Side-chain changes in a nanobody against a bacterial DUF2750 domain-containing protein

The site on this bacterial DUF2750 domain-containing protein posed a problem of mixed chemistry. Its helices, strands and loops placed acidic and basic side chains among aromatic and aliphatic ones, so a binder had to cover nonpolar surface while finding partners for any charges it shielded from water.

Target sequence: MSSSAAQAHAFYAEVLDRGEVWAIRDGNGYPAPEADGRRAMPFWSSRARAQRIIDTVEAFRGFQPVALTLQEWRARWIPGLLADGLLVGLNWSGARATGYDVAPDDVERNLMARRRD

Starting nanobody (VHH) sequence: QLQLQESGPGLVKPSETLSLTCTVSGGYNISDLLFLSWIRQPPGKGLEWIGHILLGRGTDYNPSLKNRVTISVDTSKNQFSLKLSSVTAADTAVYYCARKSVTGTEIRSRGQGTLVTVSS

Computed backbone of the complex, before any changes:
């Protein structure tokens, strides 16, 4: 399993377990960097994961972690991301902040499928 | 389609409080929007961000206006409001309400604007 696949799997399992999603922001707002012609907003399944990216990726230096409840994230952020044409970055990691970016409606589908377990 | 409409007095006396309301319509509930903002354009100048509210989280204001500005939301009326206290002629501008993208940086929808004149 690739590192990105493992981080995406961990994202779903951990947010369902903890009920929390973590974003990062600075004075300008929440980042949505572009890769391969698509913009994605990254999210993390724990504060520690988000803080690690803030600490290791120069582009994110000065950002602060922001806790969201899973309910708030699904009700407001996911529909907003869909409406804005943004992908959801799942547990980006490493010095290049790499990871899977998935469509918001696929994120919702994956959460619902796992909740049955 | 999302519609935003500013309303309020077009004339305000110096030292008084400018008060505007933005009504959200077009089949949207304000509670489903994330970033709502007020901006203004003084005559002959560029757009100036006044502040925004992130529903469920709170407000951020332009530091130059922070002590005089309040943004609030009334979800039952599908409205959000701007109050700017102690106005002077420098506050004369076209005022717009807006929805920002989920990033909080880009304006995705904006009202037509309403001119507010501060006249001594």
């Amino acid at each position: 399993m690739s590192s990105s696949a493992a981080q995406a799997h961990a994202f779903y399992a951990e947010v369902l377990d903890r009920g929390e999603v973590w974003a990062i922001r600075d004075g300008n707002g929440y980042p949505a960097p572009e890769a391969d012609g698509r913009r994605a907003m990254p999210f993390w399944s724990s504060r520690a994961r988000a803080q690690r990216i803030i600490d290791t990726v120069e582009a994110f230096r000065g950002f602060q972690p922001v806790a969201l409840t899973l309910q708030e994230w699904r009700a407001r952020w996911i529909p907003g991301l869909l409406a804005d044409g943004l992908l959801v970055g799942l547990n980006w990691s490493g010095a290049r902040a790499t990871g899977y970016d998935v469509a918001p409606d696929d994120v919702e589908r994956n959460l619902m499928a796992r909740r049955r377990d | 389609q999302l519609q935003l409409q500013e309303s309020g007095p077009g004339l305000v006396k110096p030292s008084e409080t400018l008060s505007l309301t933005c009504t959200v319509s077009g089949g949207y509930n304000i509670s489903d929007l994330l970033f709502l903002s007020w901006i203004r354009q003084p005559p002959g100048k560029g757009l100036e961000w006044i502040g925004h509210i992130l529903l469920g989280r709170g407000t951020d204001y332009n530091p130059s206006l922070k002590n005089r500005v309040t943004i609030s939301v009334d979800t039952s009326k599908n409205q959000f409001s701007l109050k700017l206290s102690s106005v002077t002629a420098a506050d004369t501008a076209v005022y717009y309400c807006a929805r920002k993208s989920v990033t909080g940086t880009e304006i995705r929808s904006r009202g037509q604007g309403t001119l507010v004149t501060v006249s001594s």

All structures and outcomes here were computed with a structural model and remain plausible but untested predictions. Residues were numbered sequentially along each chain, not by an antibody scheme. Each candidate was made from, and compared with, the best design up to that point, termed the baseline.

(1) Asp60Trp, in CDR2, was predicted to bind worse. The aspartate had formed a salt bridge with target Arg25, whereas the tryptophan variant could not be placed reliably on the target. Loss of the charge and the added bulk were both possible causes. The starting design remained the baseline.

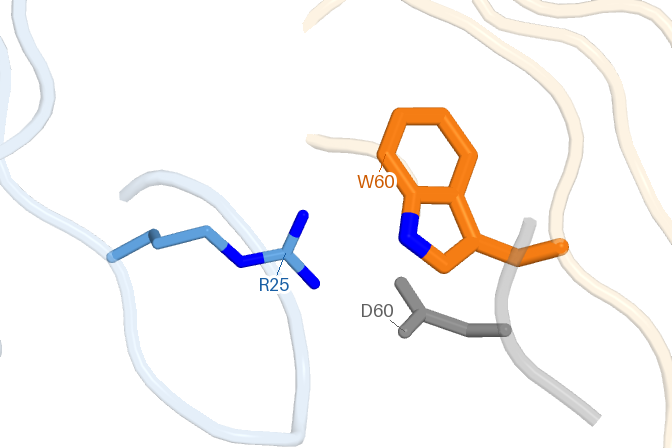
Asp60Trp and target Arg25, with the old side chain in gray, the new one in orange and the target residue in blue. Each close-up shows one of several predicted models, with close polar atoms joined by dashes; only those that persist from model to model count as bonds in the text.

(2) Asp60Glu made the nanobody more likely to bind, by the model. Both acids paired with target Arg25, but glutamate is one methylene longer and may have reached the arginine with less strain. The change was carried forward.

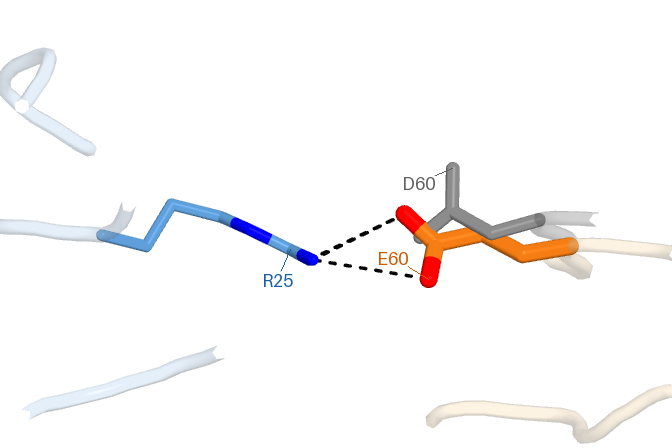
Asp60Glu beside target Arg25.

(3) Thr105Asn, in CDR3, left predicted binding about the same. Threonine had rested against target Asn28, and asparagine instead made a hydrogen bond to that residue's backbone. The new bond may only have repaid the lost contact and the cost of removing water from the amide. Thr105 was retained.

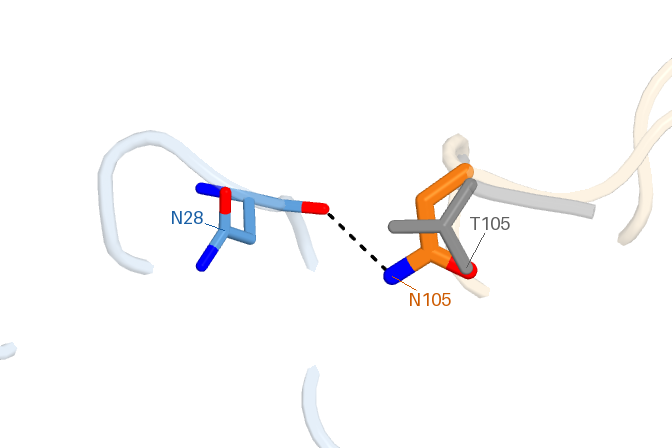
Thr105Asn beside target Asn28.

(4) Gly58Ser, in CDR2, was expected to hurt binding. Neither glycine nor serine kept a persistent contact with the target, so the contacts did not explain the result. The baseline was unchanged.

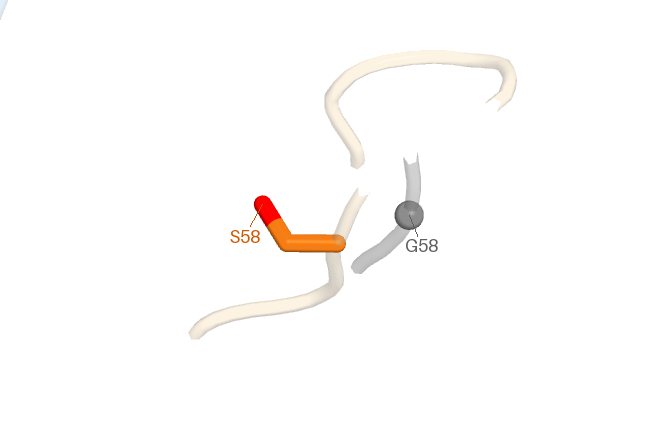
Gly58Ser, with no target residue near enough to be drawn.

(5) With Arg57Phe, also in CDR2, the model rated binding less likely. Arginine had lain against target Leu68 while forming a hydrogen bond to the Ala67 backbone and a salt bridge with Glu72. Phenylalanine kept the Leu68 contact and added one with target Trp77, but could make neither polar interaction. The extra nonpolar contact apparently did not compensate, and Arg57 stayed.

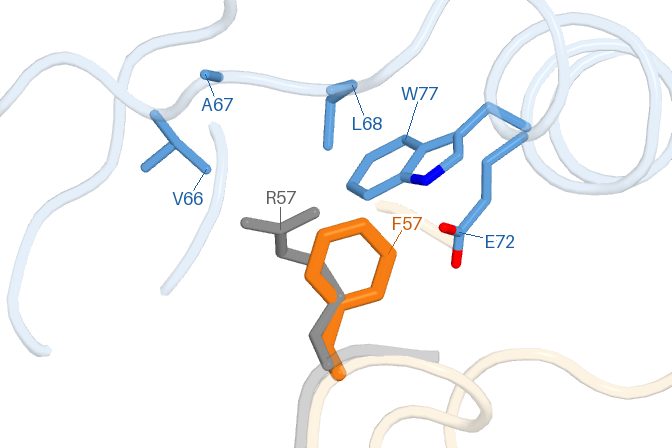
Arg57Phe with target Val66, Ala67, Leu68, Glu72 and Trp77.

(6) Thr103Phe, in CDR3, was predicted to bind far worse. The backbone of Thr103 had been hydrogen-bonded to that of target Tyr30, and the variant gave no dependable binding orientation. Such a bond holds the main chains close together, which may have left too little room for a phenyl ring. The change was dropped.

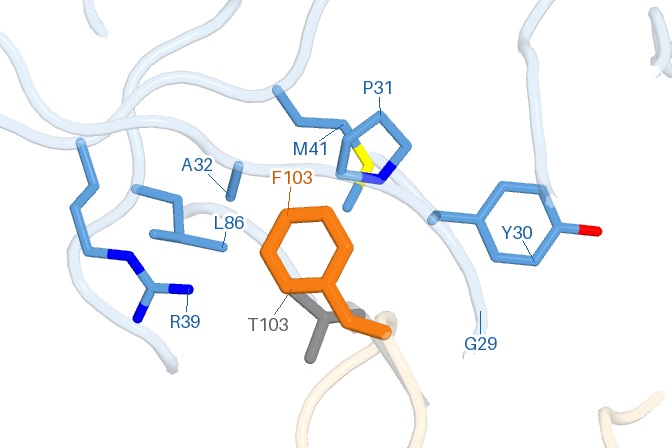
Thr103Phe laid onto the earlier design's pose, among target residues including Tyr30, Arg39, Met41 and Leu86.

(7) Arg99Tyr, in CDR3, was expected to hurt binding greatly. A salt bridge with target Asp84 became a hydrogen bond, and binder Arg108 gained a close contact with the same aspartate. A neutral hydroxyl was probably a poor substitute for a positive charge beside this carboxylate. The baseline kept Arg99.

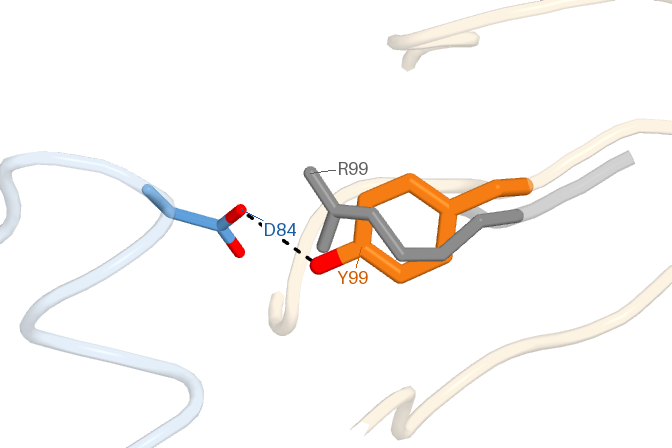
Arg99Tyr beside target Asp84.

(8) The Leu34Ile candidate, altered in CDR1, was less likely to bind, by the model. Both isomers sat against target Arg76 and Trp77, so no lost partner accounted for the difference. Isoleucine branches nearer the backbone and may have fitted that surface less well. Leucine was retained.

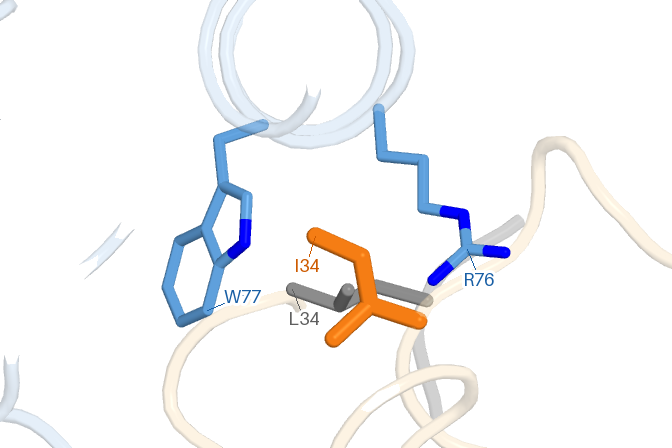
Leu34Ile with target Arg76 and Trp77.

(9) Leu54Glu, in CDR2, was predicted to bind better. Leucine had offered only nonpolar contact with target Tyr30. Glutamate preserved that contact and added a hydrogen bond to Tyr30 and a salt bridge with target Arg25. Meanwhile binder Glu60 lost its own bridge to Arg25, and binder Arg57 lost contact with target Leu68. Engaging both the tyrosine and the arginine from one position seemed to outweigh these losses, and this candidate became the baseline.

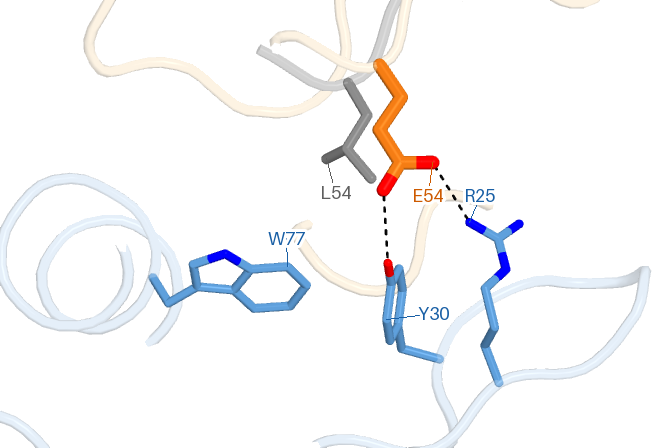
Leu54Glu with target Arg25, Tyr30 and Trp77.

(10) Arg57Gly was expected to hurt binding. The hydrogen bond to the target Ala67 backbone disappeared, and glycine made no lasting contact in its place. Binder Glu54 also lost its hydrogen bond to target Tyr30, although binder Asp32 gained a salt bridge with target Arg76. Together with the phenylalanine result, this suggested a need for arginine's long, hydrogen-bonding side chain, which was kept.

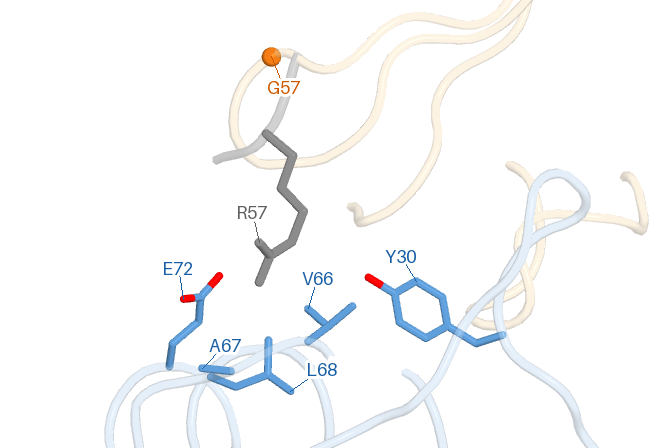
Arg57Gly with target Tyr30, Val66, Ala67, Leu68 and Glu72.

(11) Gly58Ser, tried again on the current baseline, was predicted to bind better. Serine still had no regular target partner, but binder Leu33 gained a backbone hydrogen bond to target Arg76. The effect was presumably indirect, and the contacts did not reveal its mechanism. This candidate differed from candidate 4 only by Leu54Glu, suggesting that the value of serine depended on the rest of the loop. The change was carried forward.

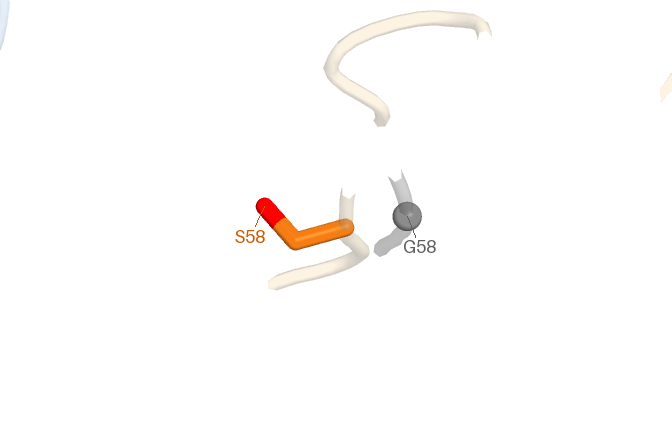
Gly58Ser in the Glu54 background, with no target residue near enough to be drawn.

(12) By the model, Asp32Asn in CDR1 made binding less likely. Both side chains only grazed target Ala75 and Arg76, but the backbone hydrogen bond from binder Leu33 to Arg76 was lost. The negative charge may have helped hold the loop near the arginine even without a direct salt bridge. Asp32 stayed.

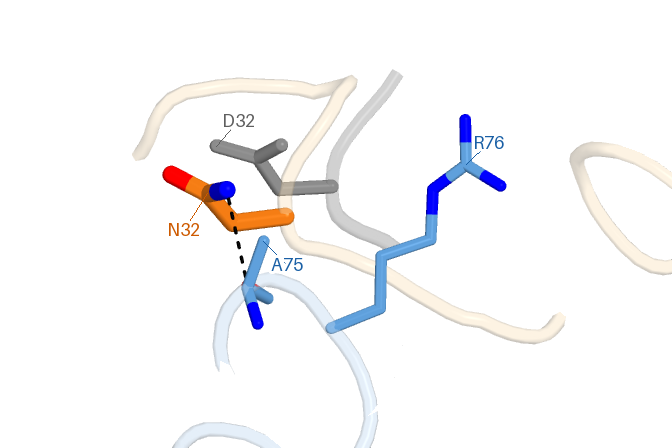
Asp32Asn with target Ala75 and Arg76.

(13) Leu34Pro was predicted to bind much worse. Where leucine had fitted against target Arg76 and Trp77, proline merely brushed Arg76, and the neighboring binder Leu33 lost its backbone bond to that arginine. Proline has little reach, lacks an amide hydrogen and restricts the main chain, so it probably disturbed both packing and loop shape. The change was discarded.

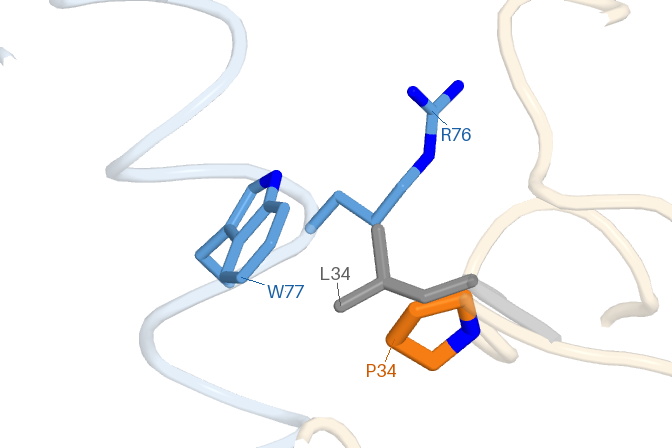
Leu34Pro with target Arg76 and Trp77.

(14) Ser101Asn, in CDR3, left the nanobody far less likely to bind, by the model. Serine had hydrogen-bonded to target Asp84, whereas asparagine touched it without bonding. The larger amide may have crowded the carboxylate and displaced water without supplying a replacement interaction. Serine was retained.

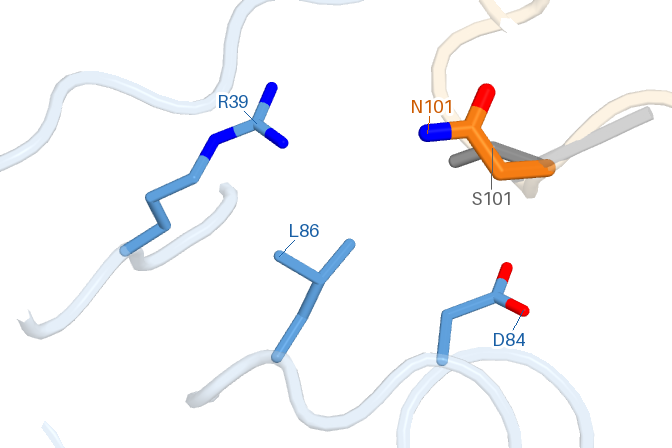
Ser101Asn with target Arg39, Asp84 and Leu86.

(15) Glu54Ile was expected to hurt binding severely. The salt bridge with target Arg25 and the interactions with Tyr30 gave way to a marginal contact with Arg25. Binder Ser31, Leu33 and Leu55 also lost their backbone hydrogen bonds to target Arg76, suggesting a wider shift of the interface. New contacts of binder Asp32, Leu55 and Arg57 with target Pro79, Arg76 and Leu68, respectively, apparently could not make up for this. Glu54 remained in the baseline.

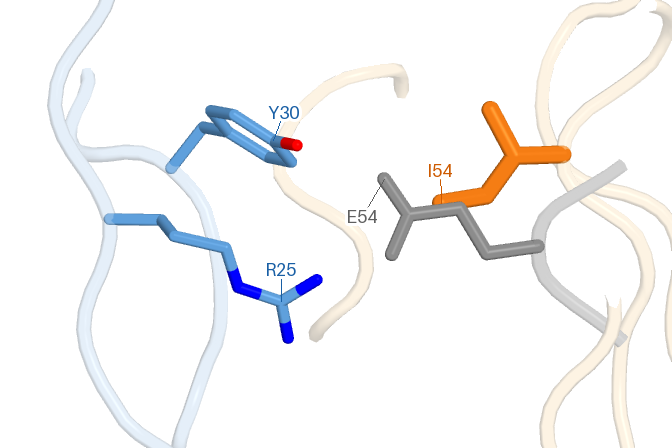
Glu54Ile with target Arg25 and Tyr30.

(16) The Glu106Trp candidate, altered in CDR3, was predicted to bind far worse. Glutamate had formed a salt bridge with target Arg39, which tryptophan scarcely reached. Binder Arg108 gained a hydrogen bond to the target Ala83 backbone, but the lost charge pair, perhaps with the added bulk, appeared to matter more. The change was not kept.

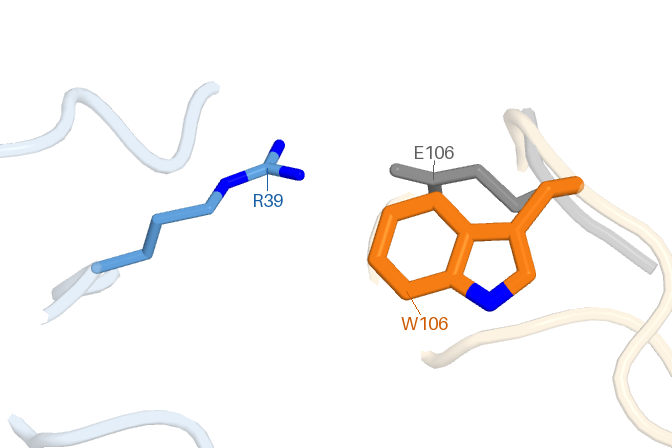
Glu106Trp beside target Arg39.

The best design overall was candidate 11, carrying Leu54Glu/Gly58Ser/Asp60Glu. It was predicted to bind far better than the starting nanobody, and its interface was modelled with confidence.

Final sequence: QLQLQESGPGLVKPSETLSLTCTVSGGYNISDLLFLSWIRQPPGKGLEWIGHIELGRSTEYNPSLKNRVTISVDTSKNQFSLKLSSVTAADTAVYYCARKSVTGTEIRSRGQGTLVTVSS

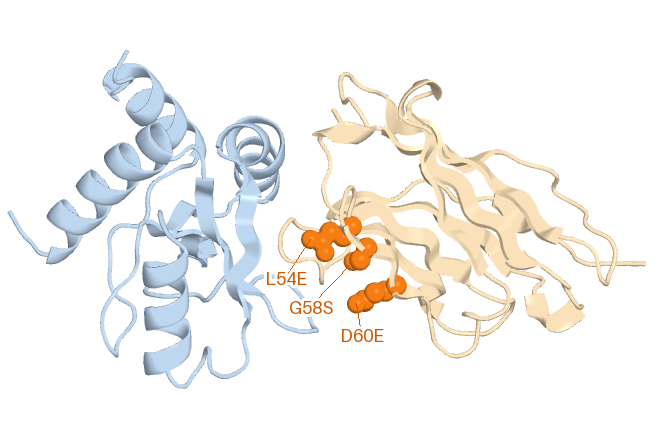
The final complex, with the target in pale blue, the binder in pale orange and the Leu54Glu/Gly58Ser/Asp60Glu side chains as orange spheres.

The predictions favored a binder that met the target's charges with opposite ones. Binder Glu54 suited target Arg25 and Tyr30, and binder Glu106 suited target Arg39. Binder Arg57 reached target Glu72 and the Ala67 backbone, while binder Arg99, Arg108 and the small hydroxyl of Ser101 converged on target Asp84. Acids were also preferred at binder positions 32 and 60, although Glu60 was not retested after losing its salt bridge. Ser58 was favored only once Glu54 was present.

The rest of the modelled interface relied on close fit. Binder Leu34 lay against target Arg76 and Trp77, binder Phe35 against target Tyr30, and binder Val102 among target Met41, Trp77, Gly80 and Leu81. The compact binder Thr103 touched target Met41 and paired with the Tyr30 backbone, and binder Ser31, Leu33 and Leu55 held target Arg76 through backbone hydrogen bonds. Of these, only positions 34 and 103 were varied. Overall, the predictions argued against trading charged contacts for aromatic or aliphatic ones, enlarging binder positions 101 and 103, or replacing binder Leu34 with isoleucine or proline.